# Shaping a nanobody against a type I restriction enzyme R subunit

Target sequence, from the R subunit: MQAEKELAVALQEKTPQAALTELFLELKTDQTPAVVERIVADIDAIVRVVRFPGWQQSNQGEREVQKNLRKALLKYKLHKDQLLFDRAYGYIKEYY

Starting nanobody: EVQLVESGGGLVQPGGSLTLSCAASGSTFSPDGMAWYRQAPGKKRELVAGIYGGDSPDYMDSVKGRFTISRDNAKNSVYLQMNSLRAEDTAVYYCTAAYIDDDTLDATEYWGQGTLVTVSS

This is the structural model for those sequences.
């Protein structure tokens, strides 16, 4: 039982959506868990549409992703929180 | 400079309907988002309905099923159809438009002057 439990924990992967969800909850944006889930889904969908291989090493690629992150946050009035934007973009750059 | 012109407010009886209109001018680009807010006397300004990015509108809970927001991108305009009006809908209604700069990523929100809606018998 203990070894089986430890294996299950070790196999749990943190998805990009899970990482972003933790971030939004940590920063206490005053959003409910259900709304946070919607925000993360919107971000994931937009990023997957606009990204391309190597986008993290391209000024144009970074700007396109950053603009769409700002647009997704605008819907929820989170667009003026620069700390949130910077942290979310860092996660996107790492996981996408 | 972007300017927003609101119209359609007025006095209406409970259960009545009004259509609010708002047009954004002064930019060749469509807004990244448009919305309606309202402020009743002694209360905070609150989001009524908005369209951001896509075509999926958001509504505050108290107006769902009664209000419909729509947008005409060719005219950079947003509309609010208000049905089944109640006394508690009495407020000054404000149109907003938001633009995100492609280079700086700054988001700038523009606000109209407001149009008064009074629901009273």
């Amino acid at each position: 039982m203990q070894a089986e439990k430890e294996l299950a924990v070790a196999l749990q992967e943190k998805t990009p959506q899970a990482a972003l969800t933790e971030l939004f909850l940590e920063l206490k944006t005053d959003q409910t868990p259900a709304v946070v889930e919607r925000i993360v889904a919107d971000i994931d969908a937009i990023v997957r549409v606009v990204r391309f291989p190597g986008w993290q090493q391209s000024n144009q690629g970074e700007r396109e992703v950053q603009k769409n992150l700002r647009k997704a946050l605008l819907k929820y009035k989170l667009h003026k929180d620069q700390l949130l934007f910077d942290r979310a973009y860092g996660y996107i750059k790492e996981y996408y | 400079e972007v300017q927003l012109v609101e119209s359609g407010g007025g006095l209406v009886q409970p259960g009545g309907s009004l259509t609010l209109s708002c047009a954004a001018s002064g930019s060749t680009f469509s807004p990244d988002g448009m919305a309606w807010y309202r402020q009743a006397p002694g209360k905070k300004r609150e989001l009524v309905a908005g369209i951001y990015g896509g075509d999926s509108p958001d509504y505050m809970d108290s107006v769902k099923g009664r209000f419909t927001i729509s947008r005409d991108n060719a005219k950079n305009s947003v509309y609010l159809q208000m049905n089944s009006l109640r006394a508690e809908d009495t407020a000054v209604y404000y149109c907003t438009a938001a633009y995100i700069d492609d280079d700086t990523l700054d988001a700038t929100e523009y606000w109209g002057q407001g149009t008064l809606v009074t629901v009273s018998s």

The target site is largely helical and positively charged, with Arg63, Lys67, Arg70, Lys71 and Lys75 near hydrophobic Leu74, followed by a loop carrying Lys77 and His79. The nanobody meets it mainly through CDR3, helped by CDR1, CDR2 and framework Tyr37. Numbering runs sequentially along each chain.

Every structure and effect here is computed, and none has been confirmed by experiment. Each mutant changes the best nanobody so far, called the reference, and is compared with it.

## 1. What does Ala107Val do in CDR3?

Prediction: The mutant outperforms the start in silico and becomes the reference. Alanine only grazes target His79, whereas valine rests against Arg70, Leu74 and His79. Its two extra methyl groups probably fill space beside the hydrophobic leucine. Binder Asp58 also gains contact with target Lys75.

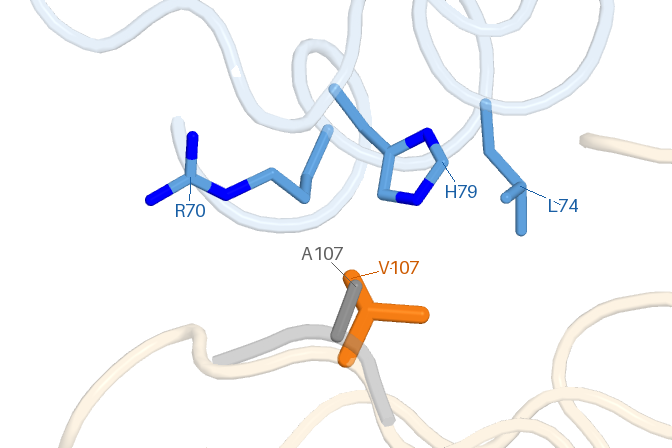
Ala107Val, with the old side chain in gray, the new in orange, and target Arg70, Leu74 and His79 in blue. The close-ups each come from a single predicted structure, whose polar contacts are dashed; the text counts only contacts that most of the models share.

## 2. How do Tyr52Glu, Gly53Arg and Asp102Glu fare together?

Prediction: The effect is negative, and the reference stays. In its CDR2, Tyr52 covers target Leu74 and Lys75 and Gly53 lies near target Lys71, while CDR3 Asp102 pairs with target Lys67. The mutant cannot be placed reliably. Losing the ring or bringing arginine toward lysines may be responsible.

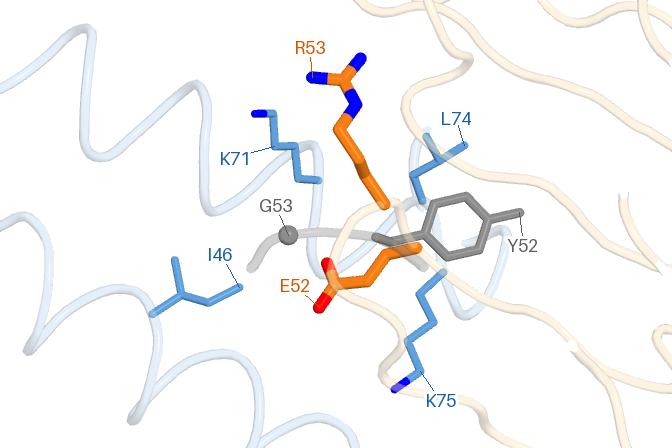
Tyr52Glu and Gly53Arg beside target Ile46, Lys71, Leu74 and Lys75.

## 3. What follows from Asp32Ser, Leu105Phe and Glu109Arg?

Prediction: This mutant underperforms badly in silico. The reference has salt bridges from Asp32 to target Lys67 and Lys71, and from Glu109 to target Lys77, while its Leu105 touches target Gln66, Lys67 and Phe85. No dependable complex emerges for the mutant. Removing two acids and adding arginine plausibly suits this basic surface poorly.

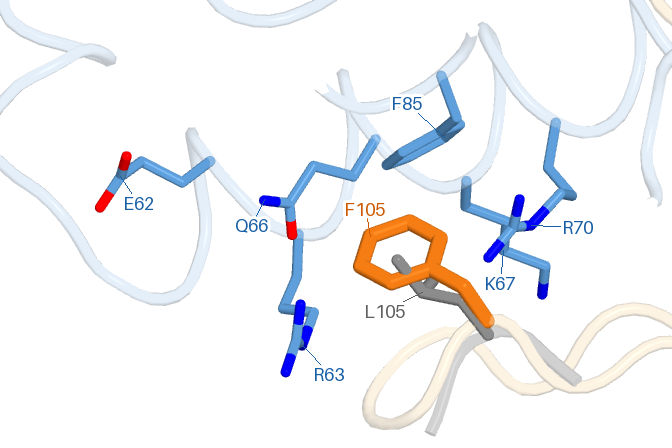
Leu105Phe, overlaid on the reference pose, near target Gln66, Lys67, Arg70 and Phe85.

## 4. Where do Tyr52Val, Asp102Pro and Leu105Ile lead?

Prediction: The effect is about neutral, so the reference is kept. Valine retains the contacts with target Leu74 and Lys75 and adds Lys71. Proline gives up the salt bridge to target Lys67, while isoleucine keeps leucine's partners and also reaches target Arg63. Added packing may offset the lost charge pair.

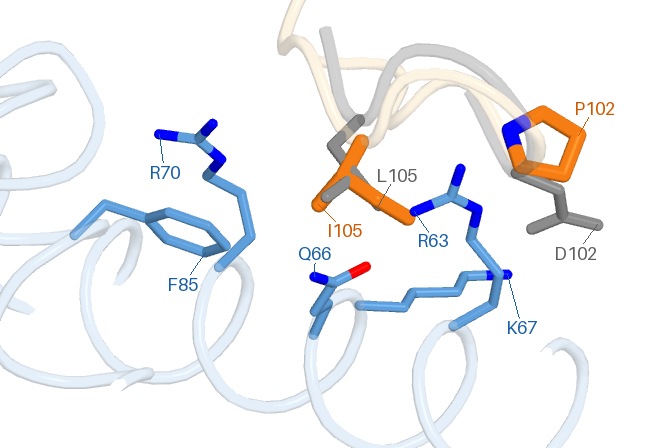
Leu105Ile and Asp102Pro with target Arg63, Gln66, Lys67, Arg70 and Phe85.

## 5. What happens with Asp32Trp, Gly53Trp and Ile100Gln?

Prediction: The effect is strongly negative. In the reference, Ile100 lies against target Lys67, Arg70 and Lys71, whose long side chains offer nonpolar stems beneath their charged tips. Glutamine may match those stems poorly, and the tryptophans add bulk where an acid and a glycine sat near target Lys71. The mutant's own contacts are uncertain.

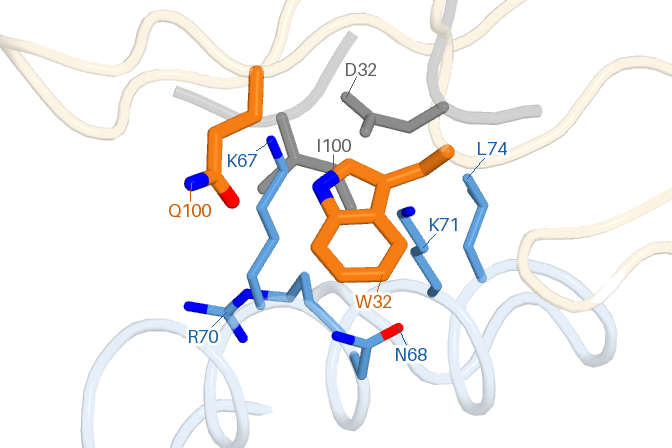
Asp32Trp and Ile100Gln, overlaid on the reference pose, near target Lys67, Arg70 and Lys71.

## 6. How does the interface take Gly53Phe, Asp58Glu and Leu105Gln?

Prediction: The mutant underperforms by a wide margin in silico. Before the changes, Gly53 skims target Ile46 and Lys71, Asp58 pairs with target Arg38, and Leu105 reaches target Phe85. With no trustworthy placement afterward, crowding at 53 and lost hydrophobic contact at 105 are only possibilities.

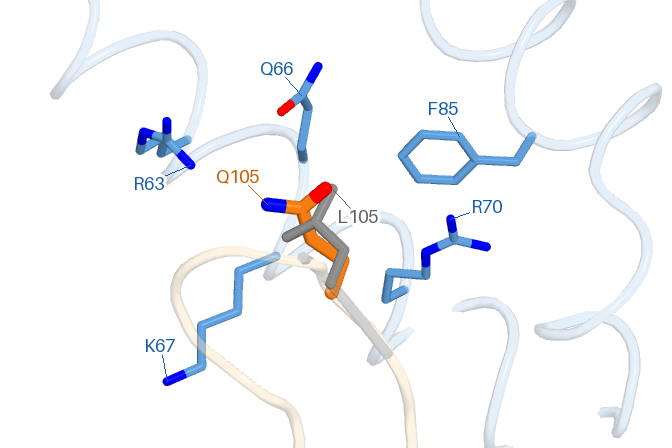
Leu105Gln among target Gln66, Lys67, Arg70 and Phe85.

## 7. What comes of Ala98Ile, Thr104Ser and Leu105Thr?

Prediction: The mutant far outperforms the reference in silico, and all three changes carry forward. Alanine only brushes target Leu74, but isoleucine presses on both Leu74 and His79. Thr105 trades target Phe85 for Arg63 and keeps the backbone hydrogen bond to Arg70. Position 104 makes no lasting contact either way.

The nanobody also shifts. Its Tyr52 and Asp58 engage target Lys77, its Glu109 pairs with target Lys80, and its Asp32 loses both salt bridges. Fuller packing at 98 may help, but no change is isolated.

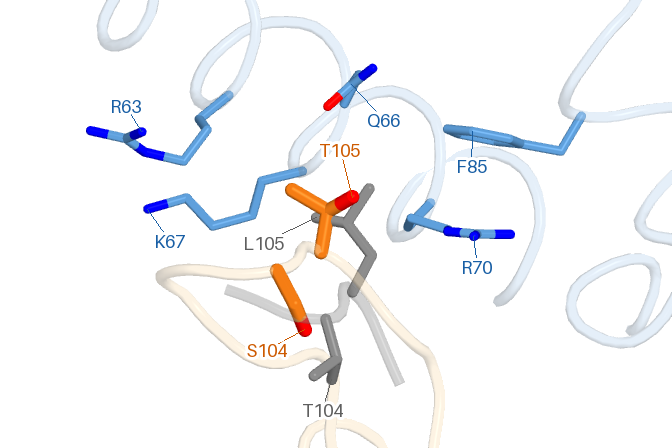
Leu105Thr and Thr104Ser with target Arg63, Gln66, Lys67, Arg70 and Phe85.

## 8. What do Gly54Ile, Asp55Ile and Thr105Leu bring?

Prediction: The effect is negative. Two previously little-engaged CDR2 positions now meet the target, Ile54 at Ile46 and Val49, and Ile55 at Asp42, Ile46, Ala72 and Lys75. Leu105 regains target Phe85. However, the nanobody moves, separating its Tyr52 and Asp58 from target Lys77 and its Ile98 from target His79. These losses may outweigh the gains.

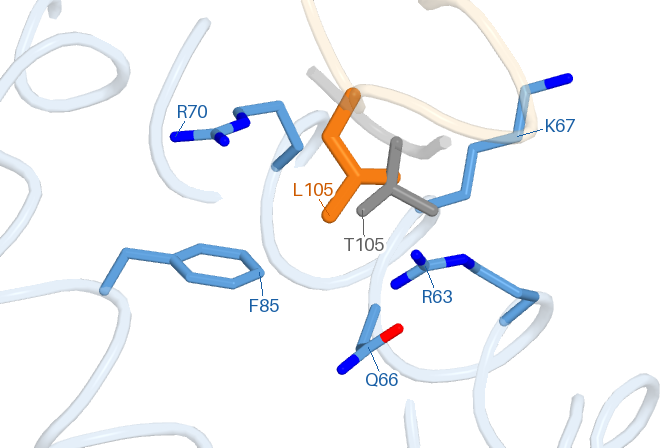
Thr105Leu beside target Arg63, Gln66, Lys67, Arg70 and Phe85.

## 9. What is the effect of Tyr52Ile, Asp106Trp and Glu109Tyr?

Prediction: It is strongly negative. The reference sets Tyr52 against target Leu74 and Lys77, holds Asp106 near target Arg70, and pairs Glu109 with target Lys80. The mutant's arrangement is unresolved, but exchanging two acids for large rings could weaken the modelled attraction to this basic site.

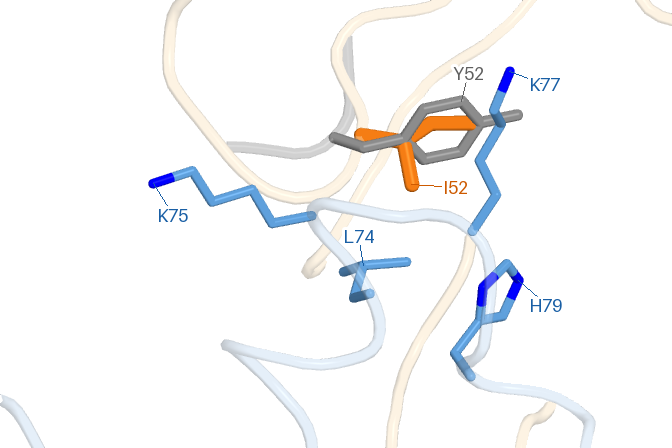
Tyr52Ile, overlaid on the reference pose, near target Leu74, Lys75, Lys77 and His79.

## 10. How do Tyr52Lys, Asp58Trp and Thr105Asn compare?

Prediction: Together they underperform severely in silico, leaving no reliable pose. Binder Tyr52 and Asp58 both meet target Lys77 in the reference, so adding a positive charge while removing the acid may cause repulsion. Asparagine could also disturb threonine's fit against target Arg63, Gln66 and Lys67.

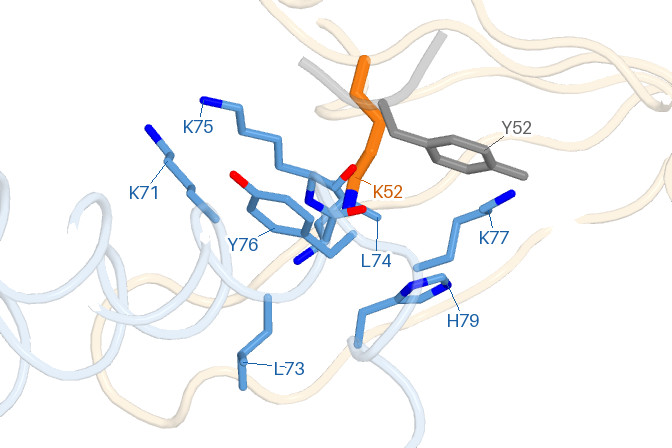
Tyr52Lys, overlaid on the reference pose, near target Lys71, Leu74, Lys75 and Lys77.

## 11. What does Asp55Leu do alone?

Prediction: The effect is large and negative. Aspartate has no stable partner, whereas leucine settles against target Asp42, Ile46, Ala72 and Lys75. As in mutant 8, the nanobody shifts, and its Tyr52, Asp58 and Ile98 lose contacts with the target's Lys77 and His79 loop. On this reference, reaching the new patch seems to compete with holding that loop.

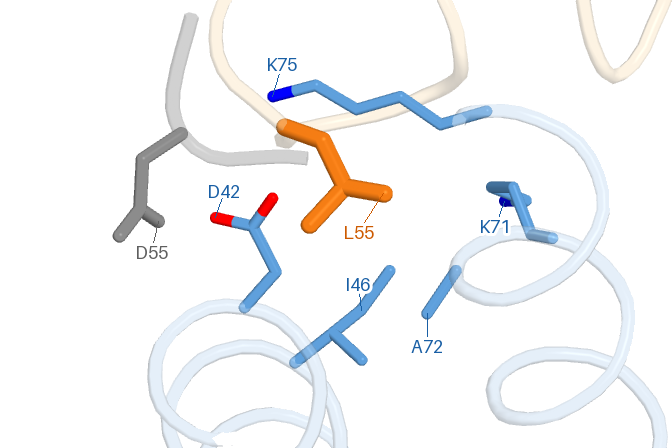
Asp55Leu, with the old binder overlaid on the new pose, near target Asp42, Ile46, Ala72 and Lys75.

## 12. What about Tyr52Trp, Asp58Glu and Thr105Arg?

Prediction: In silico, the mutant greatly underperforms, and its contacts cannot be assigned. The first two changes preserve chemical character but enlarge the side chains that meet target Lys77. The third puts a positive charge where threonine touches target Arg63 and Lys67. Either crowding or repulsion could contribute.

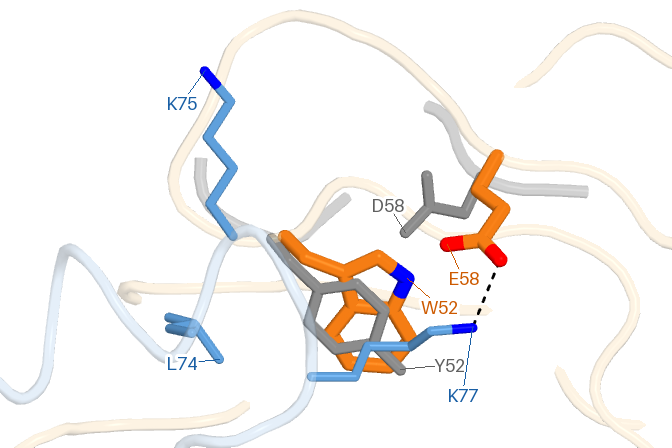
Tyr52Trp and Asp58Glu beside target Leu74, Lys75 and Lys77.

## 13. Where do Gly33Leu, Ile100Val and Asp102Leu take the design?

Prediction: The effect is sharply negative, with no convincing complex. Leu33 adds bulk where glycine grazes target Leu74, Val100 shortens a side chain resting on target Arg70 and Lys71, and Leu102 cannot form a salt bridge with target Lys67. Mutant 4 loses that bridge without net cost, so its loss may not be the whole explanation.

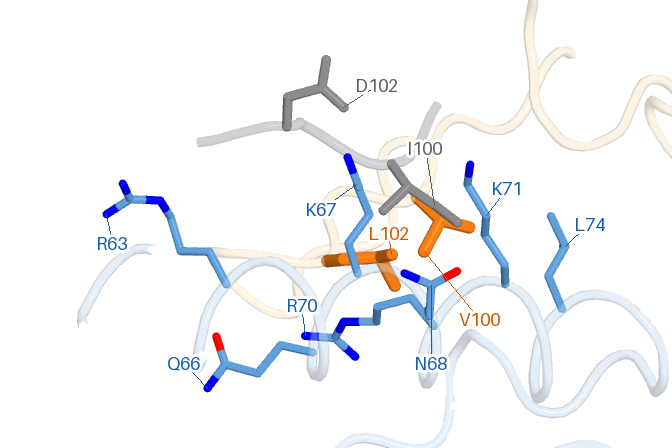
Ile100Val and Asp102Leu, overlaid on the reference pose, near target Lys67, Arg70 and Lys71.

## 14. How do Gly33Asp, Asp58Thr and Glu109Gln play out?

Prediction: They underperform heavily in silico, and the pose is uncertain. The changes remove the acids paired with target Lys77 and Lys80 and add one where glycine borders hydrophobic target Leu74. This suggests that the placement of negative charge matters, even on a basic surface.

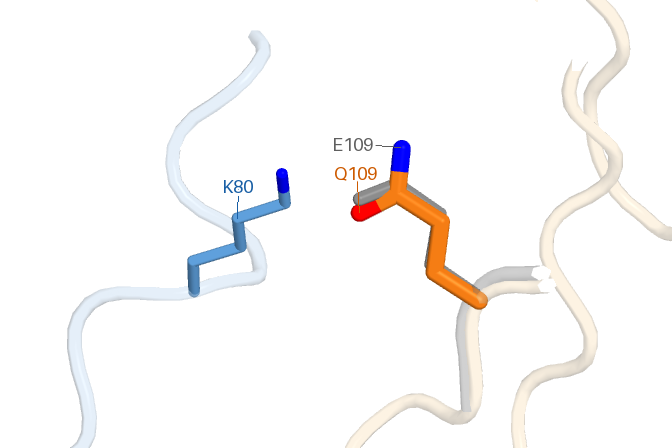
Glu109Gln, overlaid on the reference pose, near target Lys80.

## 15. What results from Asp55Leu, Ile98Ala and Thr105Leu?

Prediction: The effect is positive, and this mutant becomes the reference. Leu55 replaces an unengaged aspartate and covers target Asp42, Ile46, Lys71, Ala72 and Lys75. Ala98 keeps target Leu74 but releases His79, and Leu105 recovers target Phe85. As the pose shifts, binder Asp58 and Glu109 lose their salt bridges, while Asp32 pairs with target Lys67 and Tyr37 hydrogen-bonds to target Lys77.

Only positions 98 and 105 distinguish this design from mutant 11. One or both apparently determine whether the nanobody can accommodate Leu55.

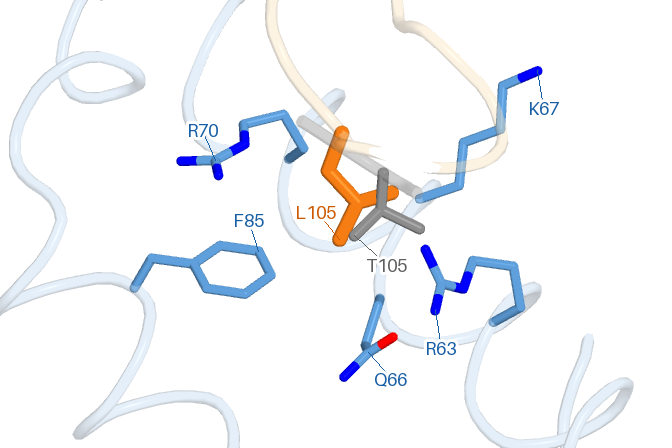
Thr105Leu with target Arg63, Gln66, Lys67, Arg70 and Phe85.

## 16. How does Ile100Tyr fare?

Prediction: This single change underperforms markedly in silico. Isoleucine nestles against target Lys67, Arg70 and Lys71, whereas tyrosine yields no credible placement. The longer, rigid ring may not fit among those side chains. Glutamine and valine here also accompany large losses, though alongside other changes.

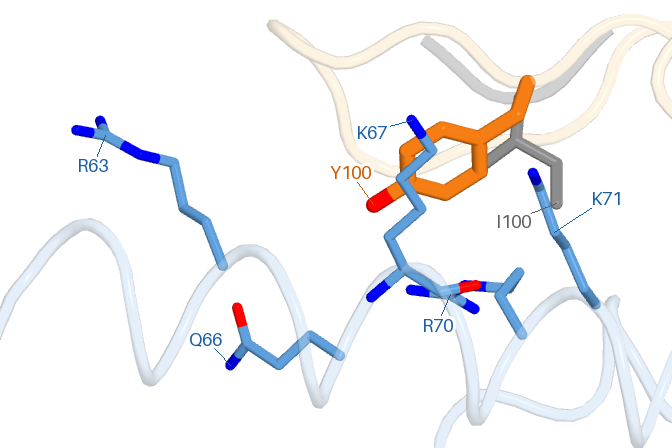
Ile100Tyr beside target Lys67, Arg70 and Lys71.

## 17. What does Asp32Trp do in CDR1?

Prediction: A strongly negative effect follows, and the new contacts are unresolved. Tryptophan cannot replace aspartate's salt bridge to target Lys67. Since mutant 7 does well without that bridge, the ring's bulk or the loss of overall negative charge may matter more.

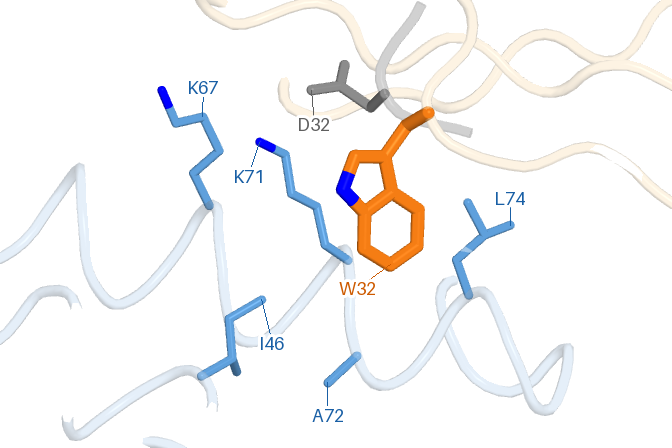
Asp32Trp near target Ile46, Lys67, Lys71 and Leu74.

## 18. What happens with Val107Pro?

Prediction: The mutant underperforms substantially in silico, so valine stays. Proline still meets target Arg70 and His79 but loses Leu74, and binder Leu55 slips off target Lys71. Alanine here also misses Leu74, which suggests that this contact underlies valine's advantage. Proline may additionally constrain the CDR3 backbone.

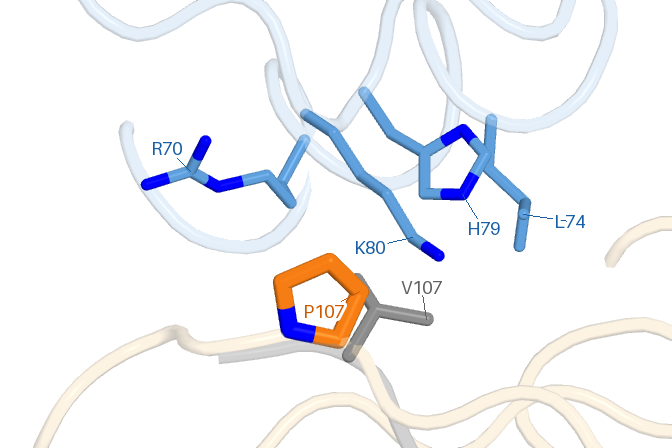
Val107Pro with target Arg70, Leu74, His79 and Lys80.

## What does this target want from a binder?

The best design overall is mutant 15: EVQLVESGGGLVQPGGSLTLSCAASGSTFSPDGMAWYRQAPGKKRELVAGIYGGLSPDYMDSVKGRFTISRDNAKNSVYLQMNSLRAEDTAVYYCTAAYIDDDSLDVTEYWGQGTLVTVSS

It differs from the start by Asp55Leu, Thr104Ser and Ala107Val and far outperforms it in silico. Its interface is predicted with moderate confidence.

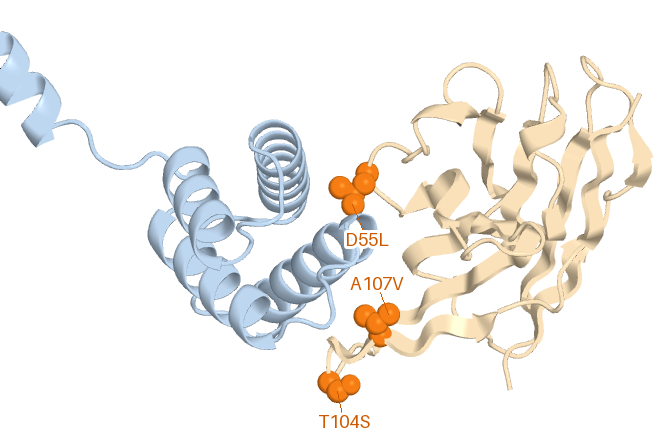
The final complex, with the target in pale blue, the binder in pale orange, and side chains that differ from the start as orange spheres.

The predictions favor aliphatic side chains of well-matched size along the target's helical face. In CDR3, single changes support Val107 against target Arg70, Leu74 and His79, and Ile100 against target Lys67, Arg70 and Lys71. Binder position 105 keeps its backbone hydrogen bond to target Arg70 as leucine, isoleucine or threonine. In CDR2, Tyr52 covers target Leu74 and Lys75, and Leu55 reaches the patch around target Ile46, though it is favored only in combination with Ala98 and Leu105.

Around this core, the predictions favor acidic and polar partners for the target's lysines: binder Asp32 and Asp102 for Lys67, Ser56 for Lys75, and Tyr37 and Tyr52 for Lys77. They disfavor tryptophan at 32, tyrosine at 100 and proline at 107. Less certainly, because the changes come in groups, they also disfavor adding positive charge, removing several acids, or enlarging Gly33 or Gly53.